Q: The target is the exodeoxyribonuclease VII small subunit from Helicobacter.

Target sequence: MNKNKKNDNIKSDSFEDHLMIVQQYIEKLGDENITLHQSMEFYKEGMQTLKKAQKMLEDAKIRCQELKAQFDEQVDKKEV

Starting antibody Fv, numbered sequentially along each chain: VH: QVQLQESGPGLVKPSETLSLTCTVSGFSISDYDHHWVRQAPGKGLEWLGVIDRDGDTEYNTPFTSRLTISVDTSKNQFSLKLSSVTAADTAVYYCARGDLPASPHWGQGTLVTVSS VL: EIVLTQSPDFQSVTPKEKVTITCRASQSVYLFLHWYQQKPDQSPKLLIKHGDSLVSGIPSRFSGSGSGTDFTLTINSLEAEDAATYYCQQTSNWPFTFGQGTKLEIK

A: Every structure and outcome here reflects how a prediction model sees the interface, and none is a laboratory measurement.

Q: What does light Y30E do?

A: This mutant ranks lower than the starting design. In CDR-L1, light Y30 lies against target E27 and K28 and hydrogen-bonds to target D31. With glutamate, the antibody cannot be placed reliably. A likely reason is that the ring's packing is lost and a negative charge arrives beside acidic residues.

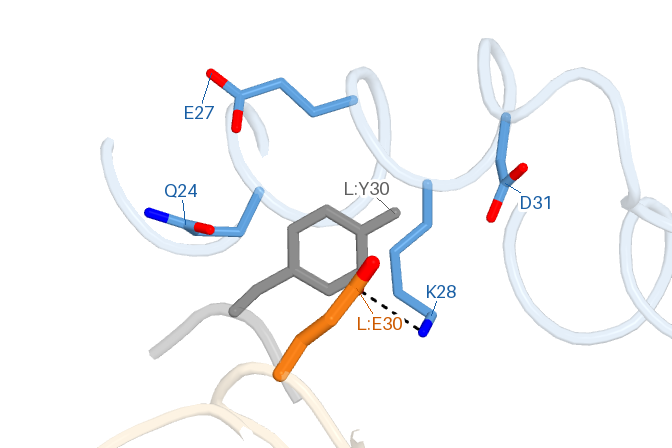
Light Y30E, with the old side chain in gray, the new one in orange, and target Q24, E27, K28 and D31 in blue. Dashes in these pictures mark polar contacts in a single prediction; a bond that most other predictions lack is treated as absent in the text.

Q: How about heavy S30D with light N93S?

A: The ranking is essentially unchanged, so the start remains the running best. Heavy position 30, in CDR-H1, makes no lasting contact either way. In CDR-L3, light N93 only grazes target K28, Q38 and F42, and serine still brushes K28 and F42. The pose shifts and heavy D54 loses its salt bridge to target K44, at no evident net cost.

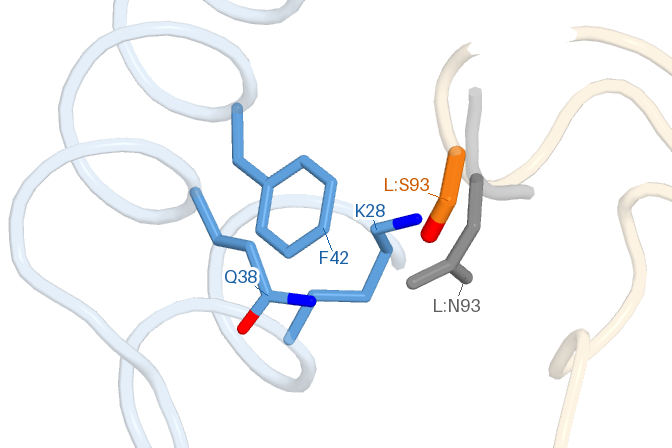
Light N93S beside target K28, Q38 and F42.

Q: And light K49V/H50Y/S92H?

A: It underperforms in silico. Beforehand, framework residue light K49 has no stable contact, light H50 in CDR-L2 rests on target I21, and light S92 in CDR-L3 hydrogen-bonds to target K28, including through the backbone. The mutant has no dependable pose, and the blame cannot be assigned to one substitution.

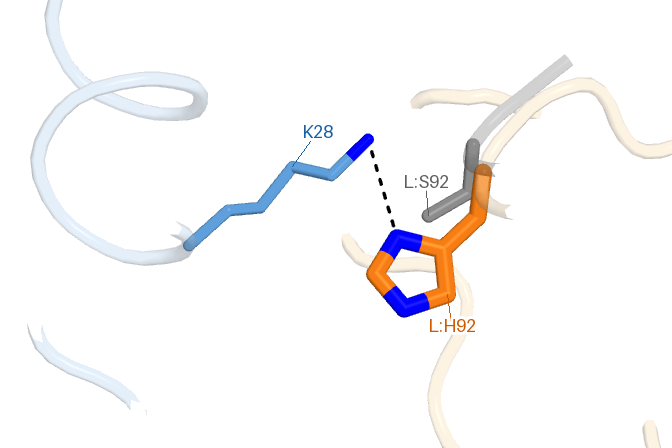
Light S92H beside target K28.

Q: What happens with light K49R/S92G?

A: The pair comes out behind in the prediction, with its placement uncertain. Arginine keeps the charge at light 49, while glycine removes the hydroxyl of light S92, a hydrogen-bond partner of target K28, and may loosen the loop. That makes glycine a plausible culprit, though no mutant isolates it.

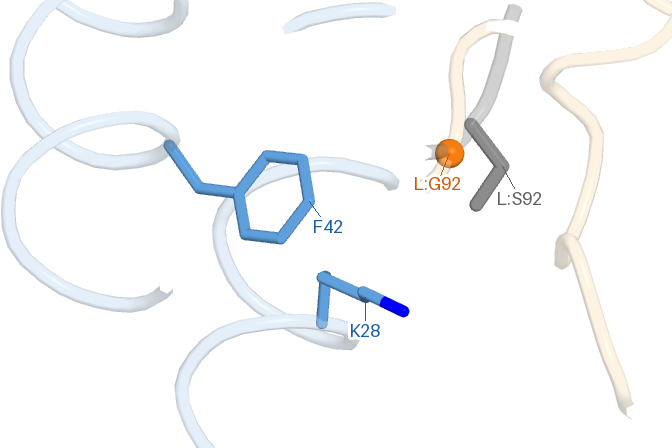
Light S92G near target K28 and F42.

Q: How does heavy D33Y/L100V fare?

A: It ranks about level with the start and is not kept. In CDR-H1, heavy D33 sits near the like charge of target E45, whereas tyrosine packs against E45 and hydrogen-bonds to it and to target Q48. In CDR-H3, heavy L100 touches target H18 and T49, while valine touches H18 and I21. The salt bridge from heavy D54 to target K44 disappears, so gains and losses may cancel.

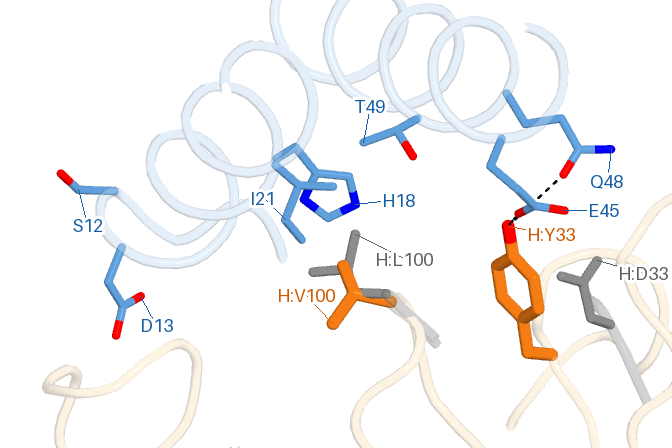
Heavy D33Y/L100V among target H18, I21, E45, Q48 and T49.

Q: What about light H50G/S92E?

A: The modelled interface deteriorates. Glycine removes the ring that meets target I21, and glutamate replaces the small serine bonded to target K28. An acid could in principle pair with that lysine, but no trustworthy pose emerges to show it. Either substitution could be responsible.

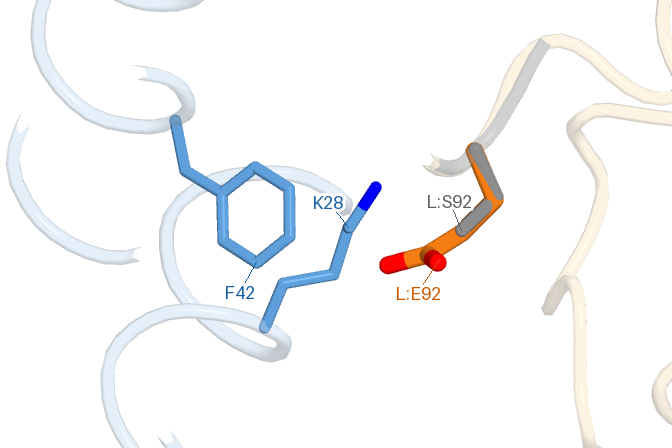
Light S92E, with the mutant laid onto the earlier design's pose, near target K28 and F42.

Q: What does heavy H105Y do?

A: It outperforms the start in silico and becomes the running best. Histidine at this CDR-H3 position has no persistent contact, but tyrosine reaches target K11 in a loop near the N-terminus. Heavy L100 also gains contact with target I21, while heavy D54 loses its salt bridge to target K44. The larger ring probably helps by giving the lysine's hydrocarbon stretch a surface to lie on.

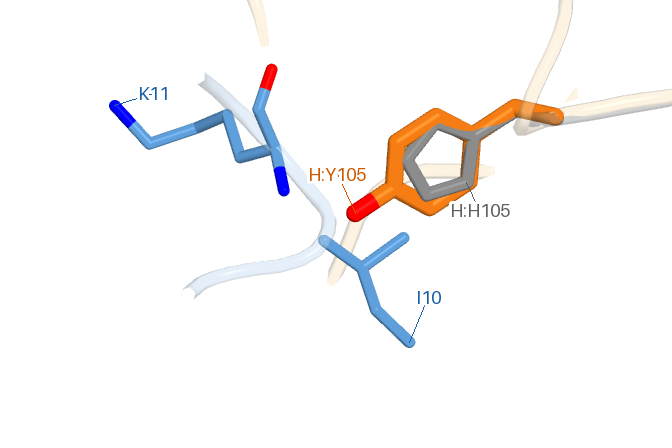
Heavy H105Y, with the old binder laid onto the new pose, beside target I10 and K11.

Q: On that background, what about heavy D99W with light W94Y?

A: The modelled interface improves, and both are carried forward. In CDR-H3, heavy 99 trades a salt bridge with target K52 for packing against target H18 and K52 and a hydrogen bond to H18. In CDR-L3, light W94 lies against target E41 and E45, whereas tyrosine only skims E41.

Elsewhere, heavy R53 is no longer near the like charge of target K52, and it forms a salt bridge with target E45 and a hydrogen bond with target Q48. Heavy D54 regains target K44. The contacts suggest that the new tryptophan matters more, but the substitutions are not separated.

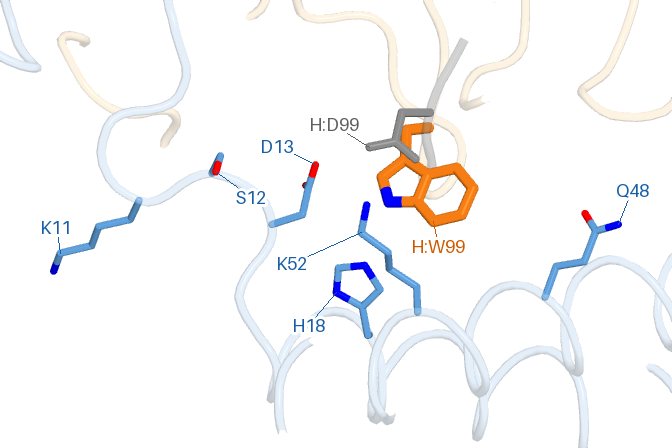
Heavy D99W among target D13, H18, Q48 and K52.

Q: And heavy Y105H with light N93D?

A: This mutant ranks lower than the running best. Light 93 turns its hydrogen bond to target K28 into a salt bridge. Heavy Y105, here only brushing target N7 and N9, reverts to a histidine with no stable contact. Undoing a favorable substitution may account for the drop, although these contacts alone do not explain it.

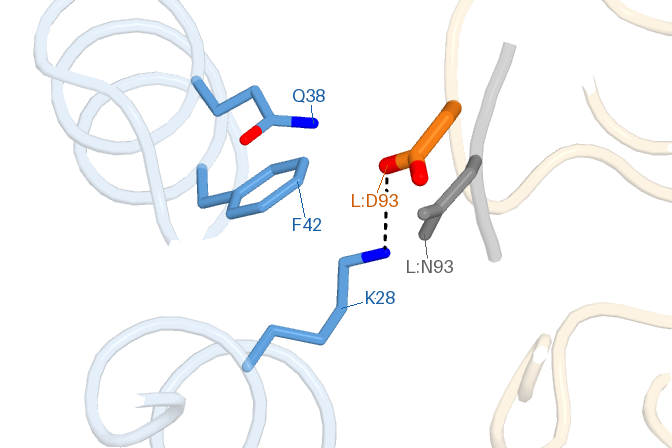
Light N93D beside target K28, Q38 and F42.

Q: How does heavy D52Y do?

A: It comes out far behind in the prediction. Heavy D52, in CDR-H2, forms a salt bridge with target K44 despite lying near target E41 and E45. Tyrosine rests on target H37 instead, and the pose moves. Heavy R53 loses target E45, and heavy R53 and D54 both lose target Q48. New packing of heavy L100 on target E45 and light F32 on target F42 does not compensate. The small acid seems to hold this polar network in register.

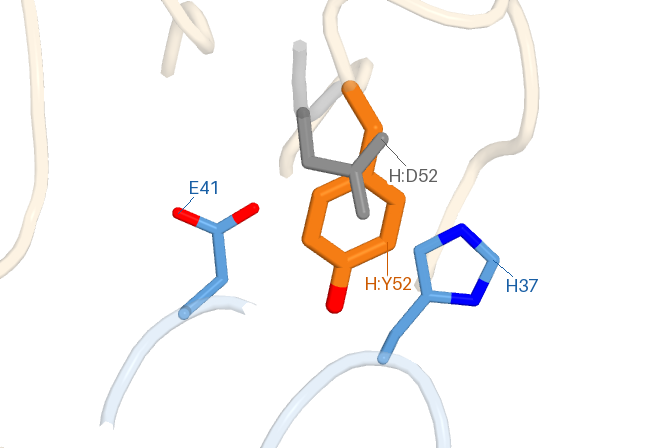
Heavy D52Y, with the old binder laid onto the new pose, near target H37 and E41.

Q: What happens with light K49G/S56H?

A: The modelled interface deteriorates sharply. In the running best, light K49 forms a salt bridge with target D13, which glycine cannot make. Light S56, in CDR-L2, grazes target D8, N9 and K11, while histidine settles against D8. The antibody shifts, and heavy W99 loses its packing on target H18 as heavy R53 gains some on target Q48. The framework lysine may be an anchor, but the histidine could share the blame.

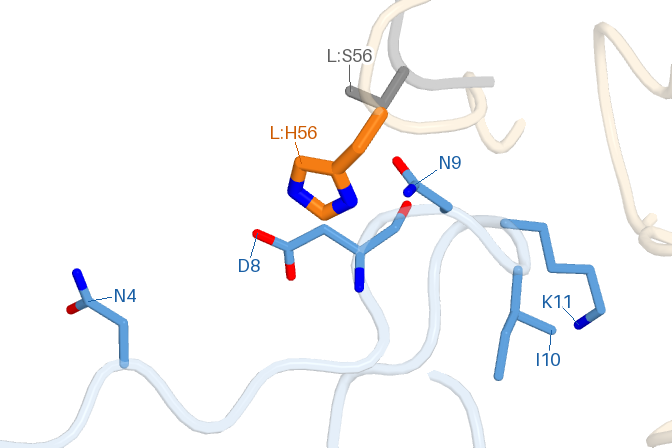
Light S56H near target D8, N9, I10 and K11.

Q: What about heavy W99Y/P101K with light N93W?

A: The combination comes out ahead in the prediction and is the new running best. Heavy Y99 keeps the packing and hydrogen bond at target H18 and lies against target D13 rather than K52. Also in CDR-H3, heavy P101 scarcely reaches target Y25, whereas lysine packs against target E45 and forms a salt bridge with it.

Light 93 gives up its hydrogen bond to target K28 to spread an indole ring across target H37, Q38, E41 and F42, and light Y94 gains a hydrogen bond to target E41. Charge pairing and broader packing may both help, though no substitution can be credited alone.

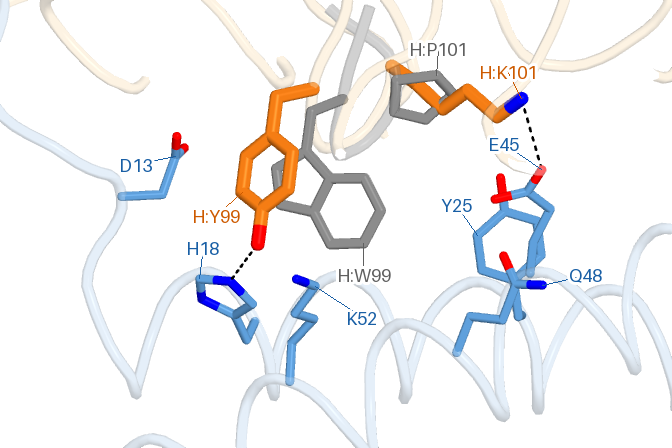
Heavy W99Y/P101K among target D13, H18, Y25, E45 and K52.

Q: What does heavy L100N do?

A: It underperforms the running best in silico. Leucine nestles among target D13, D17, H18 and I21. Asparagine still touches I21 and hydrogen-bonds to target D13, H18 and K52. Those bonds may not repay the lost nonpolar packing and the cost of stripping water from an amide, even though some like-charge contacts ease elsewhere.

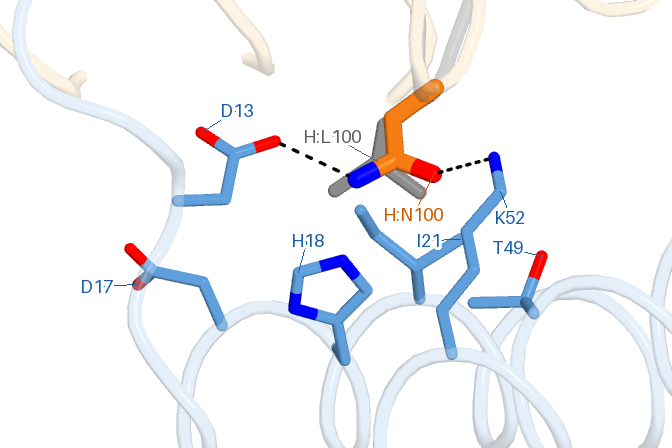
Heavy L100N among target D13, D17, H18, I21 and K52.

Q: And heavy R53D/Y105H with light W93S?

A: Together they rank lower. In CDR-H2, heavy 53 swaps its bonds to target E45 and Q48 for a salt bridge with target K52. Heavy 105 loses its packing on target I10 and its hydrogen bond to that residue's backbone. Light 93 shrinks from broad contact to a faint touch on target K28 and F42. Losing the large rings plausibly outweighs the relief of acid-to-acid contacts at heavy D33 and D52, but individual effects are unresolved.

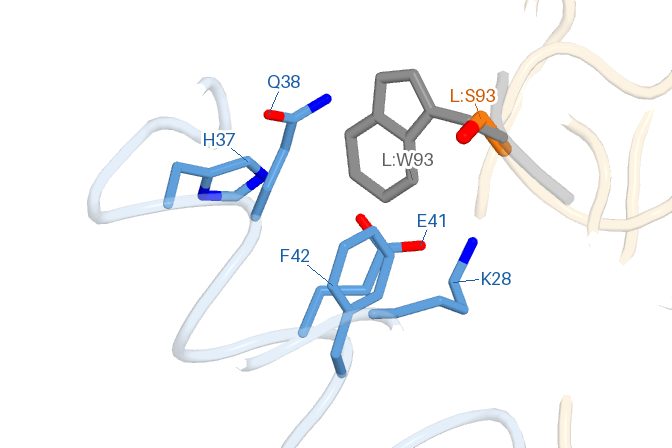
Light W93S near target K28, H37, Q38, E41 and F42.

Q: How does light Y30L fare?

A: It falls behind in the prediction. Leucine keeps contact with target E27 and K28 and adds target Q24. However, light L31 loses its backbone hydrogen bond to Q24, and light F32 no longer rests on K28. Since glutamate also ranks lower here, the tyrosine ring may help seat the whole of CDR-L1.

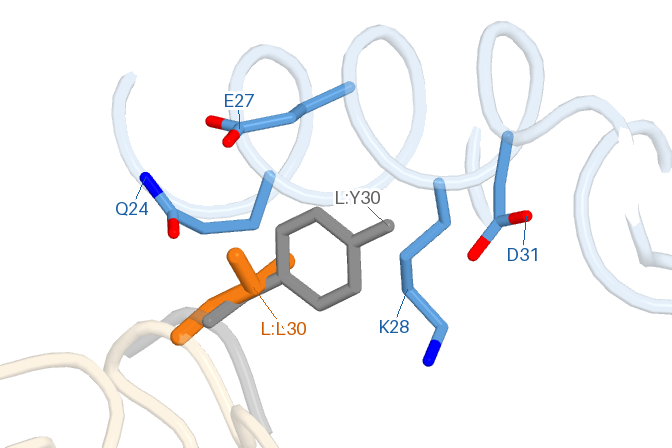
Light Y30L beside target Q24, E27, K28 and D31.

Q: Which design ranks highest overall?

A: The one carrying heavy D99Y/P101K/H105Y and light N93W/W94Y. It ranks far higher than the start, and its interface is predicted with confidence.

Its sequence: VH: QVQLQESGPGLVKPSETLSLTCTVSGFSISDYDHHWVRQAPGKGLEWLGVIDRDGDTEYNTPFTSRLTISVDTSKNQFSLKLSSVTAADTAVYYCARGYLKASPYWGQGTLVTVSS VL: EIVLTQSPDFQSVTPKEKVTITCRASQSVYLFLHWYQQKPDQSPKLLIKHGDSLVSGIPSRFSGSGSGTDFTLTINSLEAEDAATYYCQQTSWYPFTFGQGTKLEIK

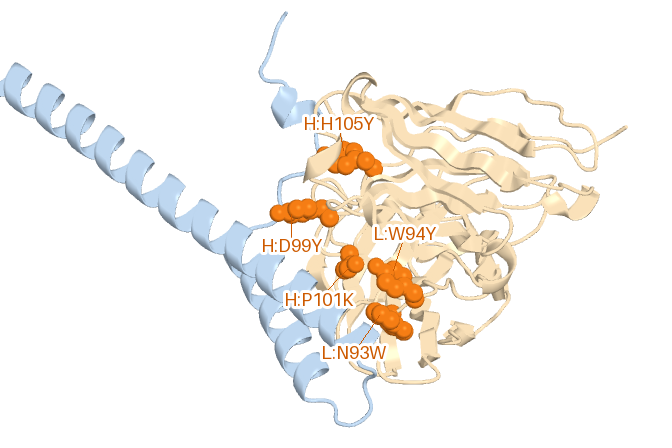
The whole final complex, with the target pale blue, the binder pale orange, and side chains that differ from the start as orange spheres.

Q: What does this target want from a binder?

A: The predictions favor aromatic and nonpolar packing along its helices: light Y30, L31, F32 and H50 over the stretch from target M20 to K28, heavy Y99 and L100 around target H18, and light W93 and Y94 around target E41. They also favor tyrosine at heavy 105, reaching the target's N-terminal loop.

Matched charges complete the modelled interface. Heavy D52, D54 and D56 face target K44, heavy R53 and K101 face target E45, and light K49 faces target D13. A small hydrogen-bonding serine appears to suit light 92, beside target K28, although every substitution there comes with others.

The predictions disfavor glutamate or leucine at light 30, tyrosine at heavy 52, asparagine at heavy 100, and combinations that remove light K49 or S92. A new hydrogen bond or salt bridge need not raise the ranking when packing is lost along with it.